Engaging the Surface of a PTS Subunit IIB with an Antibody Fv

An aspartate lies in a loop of the PTS sugar transporter subunit IIB from Bacillota, just ahead of a methionine-rich stretch. Together with a neighbouring strand and the C-terminal helix, these form the site considered here.

Target sequence: MKKILLACSAGMSTSLLVTKMEQHVAAIGEDVKIWAVGQDKAKTEMANADVVLIGPQMSFLKGELQQAADQYGIKVDVIDMMAYGMADGKKAYEQALSLIG

Starting Fv: VH: EVQLQESGPSLVKPSQTLSLTCSVTGDAVENTLWSWIRKFPGNKLEYMGYIDPSGNTYYHPSLKSRISITRDTSKNQHYLQLSSVTTEDTATYYCANYSFSYWGEGTLVTVSA VL: DIVLTQSPATLSVTPGDSVSLSCRASQSVSHQLHWYQQKSHESPRLLIKYARLLESGIPSRFSGSGSGTDFTLSINSVETEDFGMYFCQQSEQLPLTFGGGTKLEIK

The predicted pose of the binder on its target:
């Protein structure tokens, strides 16, 4: 089961993207856990994830979060800005999938 | 499935405005972000800009004084206007969705006196 | 702007050869690098998403690899329908940019 963590500084807009990602993975029959947390919980929650996608508003934290994620051997990336703006669950899932080693 | 078709004049004189239409079938034009891309002679591709579902636009900085992207939801079309054209604007013009998984057929526009 | 440099500019091969096409970015684009094929008189066709994910309907002889600044498109056993232009494109930042292309041609 793949585990994808989303983190954003304003929690409400990421909830829609998680819902769209969940709809996509259900439609393609994949076993994936997807959840979102606020900025303050990202470092603790990443221990349970295979990849971390962060909202564009948190892009300045990518280096810090990647440093924390290195202990788990996982990657951190900023959500594709057009996928975020469009709430494109398929595209966000594909980005996450590309980062899982 | 989404289908895109560019239309407009194939020849435009210098200093005029280039005006192209992208006709969309299989989705409503306001449901996604639409992009314009052009391919110059010599195979160089340039991203020109987009219009999003809210009607907000982005334009390439080199074009922003001359470019306009608009839409008409009643006709299910979006449009490219490029003013003050020169021979350097000769290219094949494409419309595409934001993920570039659907492209129009492209239309060659030649700028010549 | 992020500059994408593709090499070689032209690659002449015989059907059945395996080839690799390079795309180098002027700064990191993470995994936000995509590959397109364009044949004469056709529109671009998406092949590879996010460096390594094959688009639906694209033959498995195509593959992508790389991250950050160095990316490769590989074609295992080139077929006659594969000749044409290949472009990389980044979506890390606006403006979106394309590489200058590699022409794959018959030897």
């Amino acid at each position: 089961m793949k585990k994808i963590l989303l983190a954003c500084s304003a929690g409400m807009s990421t909830s829609l993207l998680v819902t769209k990602m969940e709809q996509h993975v259900a439609a393609i029959g994949e076993d994936v856990k997807i959840w979102a947390v606020g900025q303050d919980k990202a470092k603790t929650e990443m221990a349970n994830a295979d990849v971390v996608l962060i909202g564009p508003q948190m892009s300045f934290l990518k280096g810090e979060l990647q440093q924390a994620a290195d202990q788990y051997g996982i990657k951190v990336d900023v959500i594709d800005m057009m996928a975020y703006g469009m709430a494109d669950g398929k595209k966000a899932y594909e980005q996450a999938l590309s980062l899982i080693g | 499935e989404v289908q895109l078709q560019e239309s407009g004049p194939s020849l435009v004189k210098p200093s005029q405005t280039l005006s192209l239409t992208c006709s969309v079938t299989g989705d409503a034009v306001e449901n996604t972000l639409w992009s314009w891309i052009r391919k110059f002679p010599g195979n160089k591709l340039e991203y020109m800009g987009y219009i999003d579902p809210s009607g907000n636009t982005y334009y390439h900085p080199s074009l922003k004084s001359r470019i306009s992207i608009t839409r008409d939801t009643s006709k299910n079309q979006h449009y490219l206007q490029l003013s003050s054209v020169t021979t350097e604007d000769t290219a094949t013009y494409y419309c595409a969705n934001y993920s570039f998984s659907y492209w129009g057929e492209g239309t060659l526009v030649t700028v010549s006196a | 702007d992020i500059v994408l440099t593709q090499s070689p500019a032209t690659l002449s091969v015989t059907p059945g050869d395996s080839v690799s096409l390079s795309c180098r970015a002027s700064q990191s684009v993470s995994h936000q690098l995509h590959w397109y094929q364009q044949k004469s008189h056709e529109s671009p066709r998406l092949l590879i998403k996010y460096a390594r994910l094959l688009e639906s309907g694209i033959p498995s002889r195509f593959s992508g690899s790389g991250s950050g600044t160095d990316f490769t498109l590989s074609i295992n056993s080139v077929e006659t329908e594969d000749f044409g232009m290949y472009f990389c494109q980044q979506s890390e930042q606006l403006p979106l940019t394309f590489g200058g292309g590699t022409k794959l041609e018959i030897k």

Every structure described, and every gain, loss or absence of change in binding, is a computational estimate and not a measurement. Binder residues carry the prefix H: for the heavy chain or L: for the light chain, numbered sequentially along each, while target residues have no prefix. Each design is made from, and compared with, the best so far, called the baseline.

The first design carries H:Ser99Arg in CDR-H3, where the serine rests against Lys91. When this edit is introduced, the modelled complex is about as tight as before, and the baseline stands. The arginine forms a salt bridge with Asp88 and lies along Lys90 and Lys91, but repulsion from Lys90 may offset the attraction.

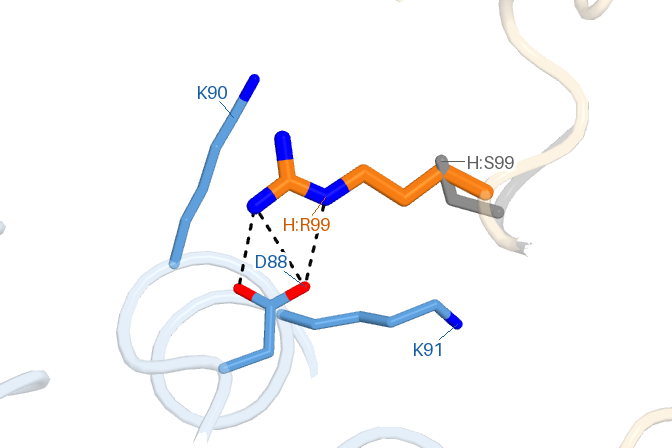
H:Ser99Arg with Asp88, Lys90 and Lys91, showing the old side chain in gray, the new one in orange and target residues in blue. Throughout, dashed lines are the polar contacts of just the one model drawn; the discussion ignores those that don't recur across predictions.

The next design is H:Pro53Ile + L:Arg52Leu. The CDR-H2 proline touches Met86, while the CDR-L2 arginine rests on Ser98 and hydrogen-bonds to the backbone of Leu97, Ser98 and Ile100. For this variant, predicted affinity falls relative to the baseline, and neither edit is kept. The isoleucine finds no lasting contact and the leucine retains only Ser98, although H:Leu33 now reaches Met86. Losing the hydrogen bonds at the helix end is a plausible cost, but either edit could be responsible.

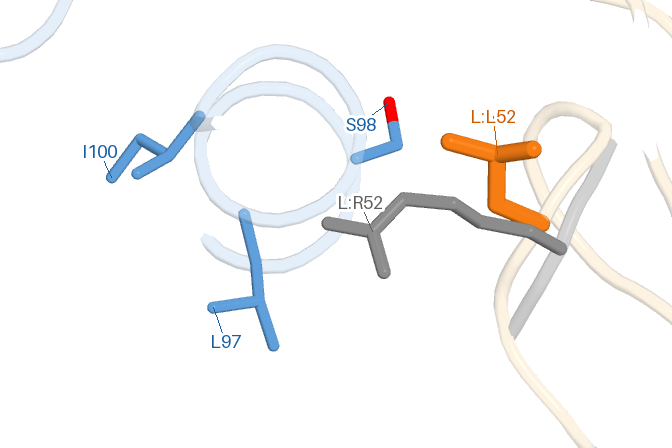
L:Arg52Leu beside Leu97, Ser98 and Ile100 of the target.

H:Ser99Arg + L:Leu94Tyr replaces the serine against Lys91 and a CDR-L3 leucine against Met81. Set against the baseline, this variant is predicted to be a roughly equivalent binder and is not adopted. The arginine again pairs with Asp88 near Lys90, and the tyrosine takes over the Met81 contact with no evident benefit from its ring.

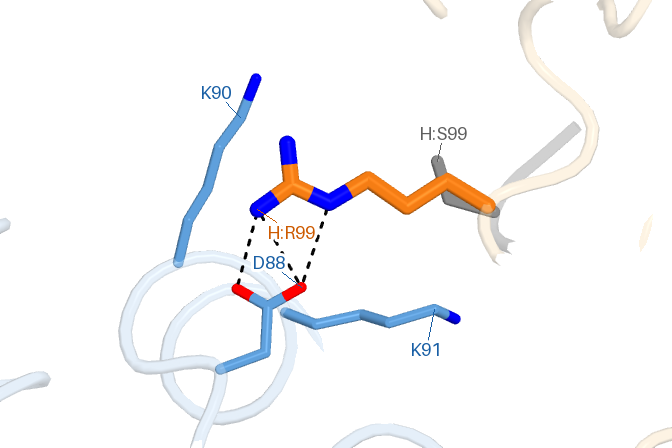
H:Ser99Arg with the target's Asp88, Lys90 and Lys91.

L:Glu92Arg + L:Gln93Asp alters adjacent CDR-L3 residues, a glutamate close to Asp77 and a glutamine that grazes Met81. The computed effect is to improve binding, and this design becomes the baseline. L:Arg92 forms a salt bridge with Asp77 despite the nearby Lys62, while L:Asp93 remains peripheral. Elsewhere, H:Leu33 meets Met86 and L:Gln32 hydrogen-bonds to Asp80. Turning a repulsion into an attraction is the likeliest explanation, though the edits are not tested separately.

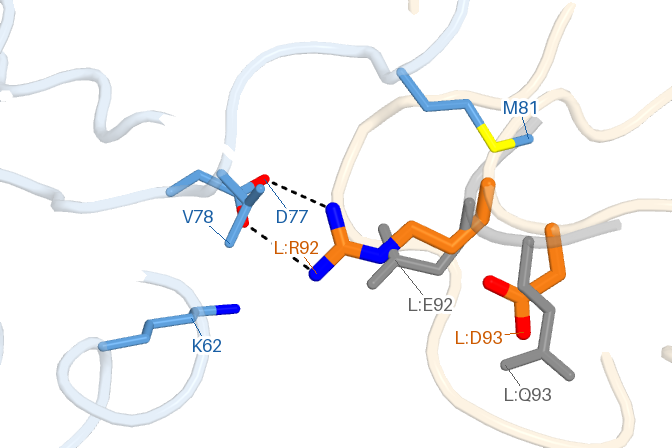
L:Glu92Arg + L:Gln93Asp with Lys62, Asp77, Val78 and Met81.

L:Tyr50Ser shortens a CDR-L2 residue that hydrogen-bonds to Asp80 and lies across Lys91, Glu94 and Gln95. Taken on its own, the edit appears to disfavor binding strongly in the prediction, and it is discarded. The variant cannot be placed reliably on the target, so its contacts are unknown. Serine is presumably too small to span the loop and helix as the tyrosine does.

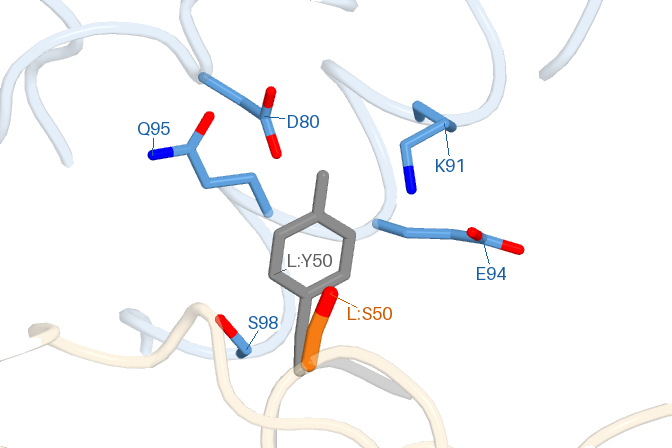
L:Tyr50Ser superimposed on the earlier design's pose, with Asp80, Lys91, Glu94, Gln95 and Ser98.

In the same loop, L:Leu53Tyr enlarges a side chain that sits against Glu94 and Leu97. Predicted affinity is greatly diminished versus the baseline, so the leucine stays. The Fv adopts a different pose, in which the tyrosine has no persistent partner. The space against the helix may suit a compact aliphatic group better than a long aromatic one.

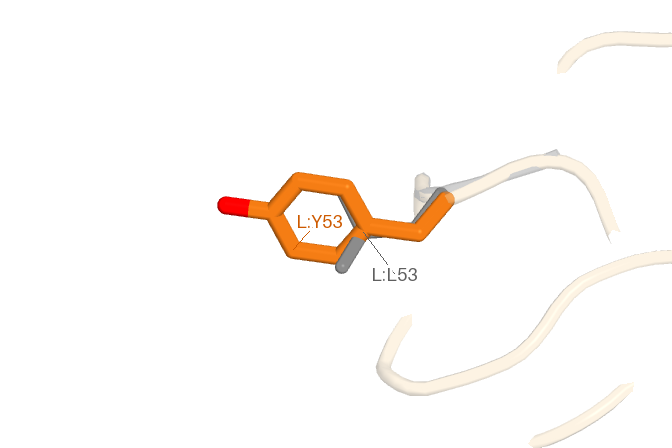
L:Leu53Tyr with the old binder superimposed on the new pose, where no target residue is near enough to draw.

H:Tyr98Phe removes the hydroxyl from a CDR-H3 residue that hydrogen-bonds to Asp88 and contacts Met82, Met86, Asp88 and Lys91. With this edit, the modelled complex is far weaker, and the baseline is unchanged. The pose shifts, leaving the phenylalanine against Met81 and Gly85. In this background, a bulky ring beside Asp88 may be acceptable only if it offers the carboxylate a polar partner.

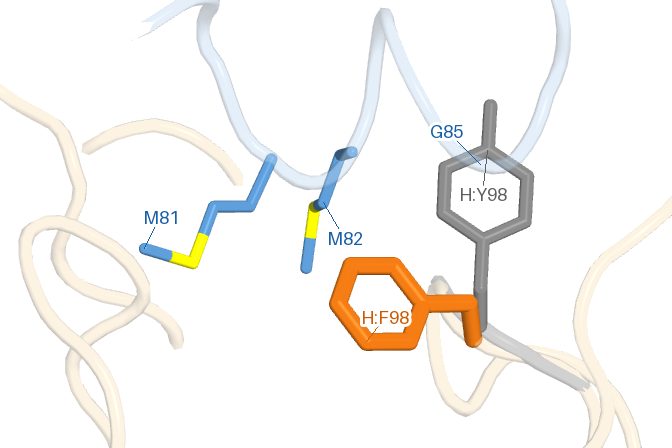
H:Tyr98Phe with Met81, Met82 and Gly85, the old binder overlaid on the new pose.

H:Ser99Arg is now made in the baseline carrying L:Arg92 and L:Asp93, where the serine still touches Lys91. For this variant, predicted affinity rises, and the edit is carried forward. The arginine bridges to Asp88 and lies along Lys90 and Lys91, just as in the first design. Its value seems to depend on the background, and these contacts do not explain the difference.

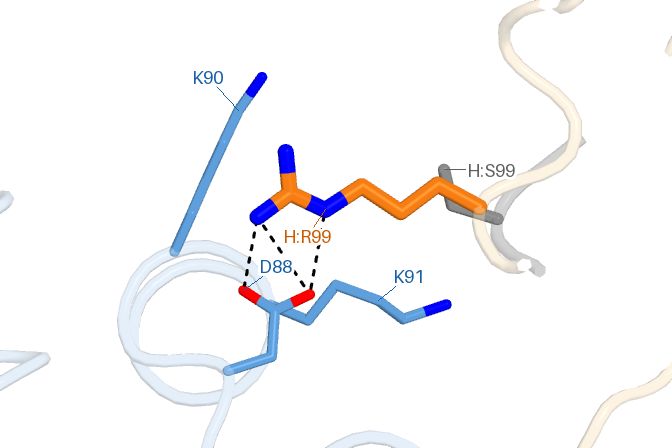
H:Ser99Arg alongside Asp88, Lys90 and Lys91.

H:Thr32Gly + H:Tyr98Ser trims a CDR-H1 threonine at the fringe of Met86 and the tyrosine that bonds to Asp88 amid Met82, Met86 and Lys91. Set against the baseline, the variant is predicted to be a stronger binder, and both edits are kept. Each new residue only brushes Met86, the serine also skimming Lys91, while L:Tyr50 gains packing against Asp80 and a hydrogen bond to Lys91. With H:Arg99 now serving Asp88, the heavy-chain tyrosine may be dispensable, and smaller residues may let the light chain settle. Neither edit can be credited alone.

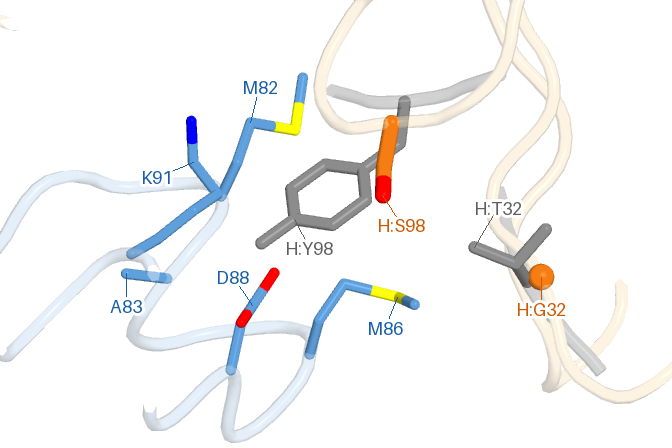
H:Thr32Gly + H:Tyr98Ser with Met82, Ala83, Met86, Asp88 and Lys91.

L:Gln32His changes a CDR-L1 residue that leans on Asp80. Its computed effect is to reduce binding sharply, and the glutamine is retained. The histidine still touches Asp80 and adds hydrogen bonds to Asp77, Gln95 and the Val78 backbone. Meanwhile, H:Arg99 loses contact with Lys91, and L:Tyr50 trades its hydrogen bond to that lysine for packing. Disturbance around Lys91 may outweigh the new bonds, but the contacts do not account well for so large a loss.

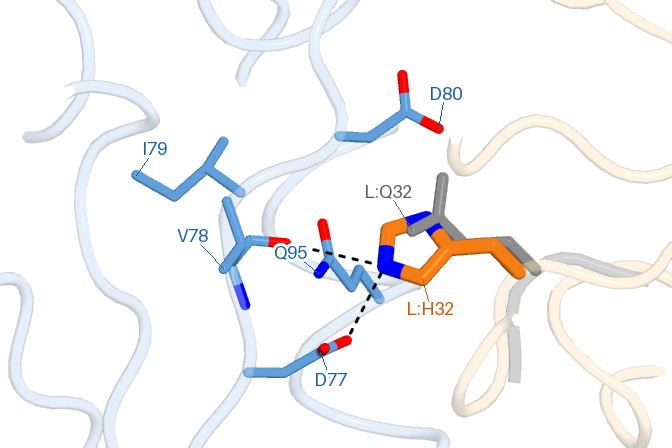
L:Gln32His among Asp77, Val78, Ile79, Asp80 and Gln95.

H:Tyr50Arg + L:Arg92Ser replaces the CDR-H2 tyrosine on Met82 and the arginine paired with Asp77. Taken together, the edits are predicted to disfavor binding heavily, and both are dropped. H:Arg50 holds no stable contact, L:Ser92 merely grazes Met81, and H:Arg99 comes away from Lys91. Giving up both hydrophobic packing and a salt bridge probably explains the result, in unknown proportions.

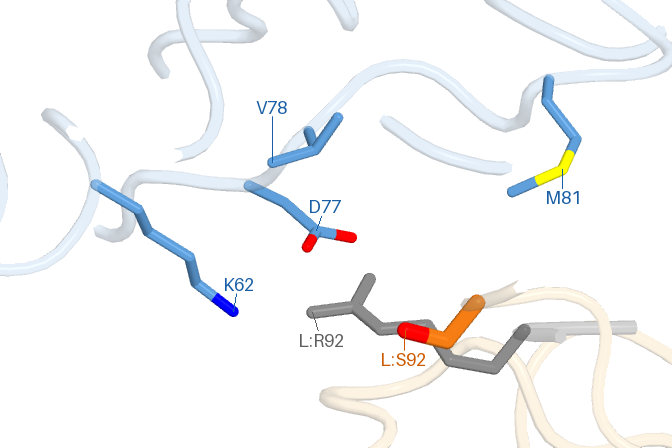
L:Arg92Ser with Lys62, Asp77, Val78 and Met81.

H:Leu33Lys + L:Arg52Lys changes the CDR-H1 leucine that now covers Met82 and Met86, along with the arginine bonded to the backbone at the helix end. Expected affinity is severely diminished versus the baseline, which stays in place. No dependable arrangement of the complex emerges. A charge among the methionines could be costly, as could the loss of the arginine's branched hydrogen-bonding group, and this design alone cannot distinguish the two.

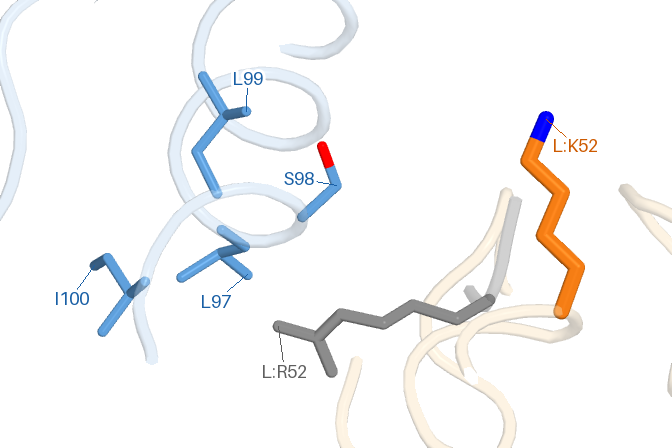
L:Arg52Lys beside Leu97, Ser98, Leu99 and Ile100.

H:Arg99Glu + L:Tyr50Trp reverses the charge facing Asp88 and enlarges the ring that hydrogen-bonds to Asp80 and Lys91. When the pair is introduced, the modelled complex is weaker, and the design is set aside. The glutamate pairs with Lys90 but sits near the like-charged Asp88. The tryptophan packs broadly and bonds to Glu94, yet lacks the tyrosine's hydrogen bonds, and L:Gln32 no longer rests on Asp80. Either exchange of polar partners could underlie the decline.

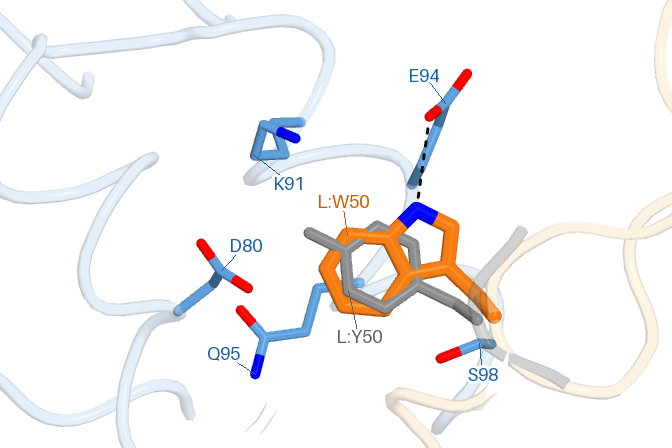
L:Tyr50Trp with Asp80, Lys91, Glu94, Gln95 and Ser98.

L:Arg52Lys is next made alone, replacing the arginine that bonds to the backbone of Leu97, Ser98 and Ile100. For this variant, predicted affinity stays about level, and the baseline keeps its arginine. The lysine preserves the packing and backbone bond at Ser98, which apparently suffice. This points to H:Leu33Lys as the main liability in the earlier pair.

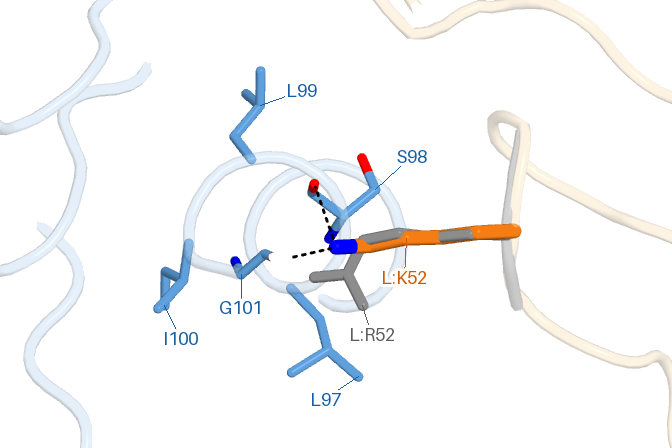
L:Arg52Lys with the target residues from Leu97 to Gly101.

L:Leu94Ile swaps the leucine on Met81 for its isomer. Set against the baseline, the variant is computed to bind about equally well and is not taken up. The isoleucine keeps the Met81 contact, which L:Leu96 now shares. Like the earlier tyrosine, it suggests that this position tolerates varied hydrophobic shapes.

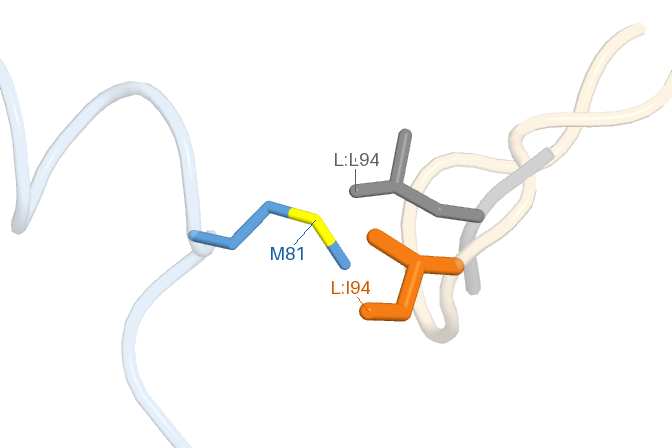
L:Leu94Ile next to the target's Met81.

The best design overall is H:Thr32Gly + H:Tyr98Ser + H:Ser99Arg + L:Glu92Arg + L:Gln93Asp. It is predicted to bind far better than the starting Fv, and its interface is modelled with confidence.

Final Fv: VH: EVQLQESGPSLVKPSQTLSLTCSVTGDAVENGLWSWIRKFPGNKLEYMGYIDPSGNTYYHPSLKSRISITRDTSKNQHYLQLSSVTTEDTATYYCANSRFSYWGEGTLVTVSA VL: DIVLTQSPATLSVTPGDSVSLSCRASQSVSHQLHWYQQKSHESPRLLIKYARLLESGIPSRFSGSGSGTDFTLSINSVETEDFGMYFCQQSRDLPLTFGGGTKLEIK

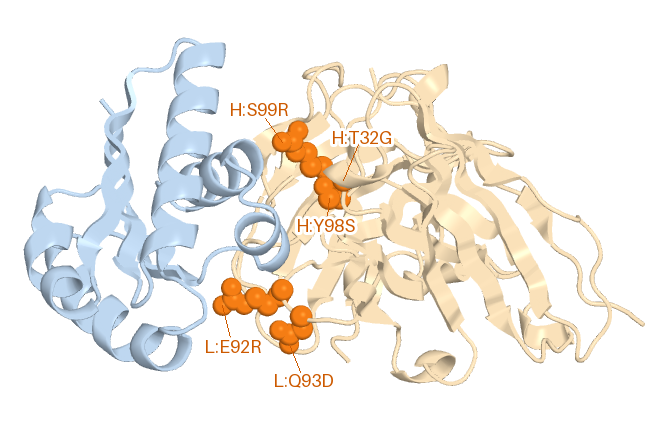
The whole final complex, with the target in pale blue, the binder in pale orange and side chains that differ from the start as orange spheres.

The predictions favor a binder that meets this target's aspartates with complementary side chains: arginine at L:92 for Asp77, arginine at H:99 for Asp88 once the CDR-L3 edits are present, and L:Tyr50, L:Gln32 and L:Ser91 around Asp80. Along the C-terminal helix, they favor the same tyrosine, a compact leucine at L:53, and arginine or lysine at L:52 to bond with the backbone. The methionines appear to want nonpolar cover, supplied by H:Leu33, H:Tyr50 and H:Pro53 over Met82 and Met86, and by a more freely chosen hydrophobic residue at L:94 over Met81. Small residues at H:32 and H:98 are favored as a pair alongside H:Arg99.

The predictions argue against serine at L:50, tyrosine at L:53, histidine at L:32 and, in the background tested, phenylalanine at H:98. Less directly, since the evidence comes from paired edits, they discourage charged side chains facing the methionines and an acid facing Asp88. Additional contacts do not by themselves raise predicted affinity, and seem most useful when the polar network around Asp80 and Lys91 is left intact.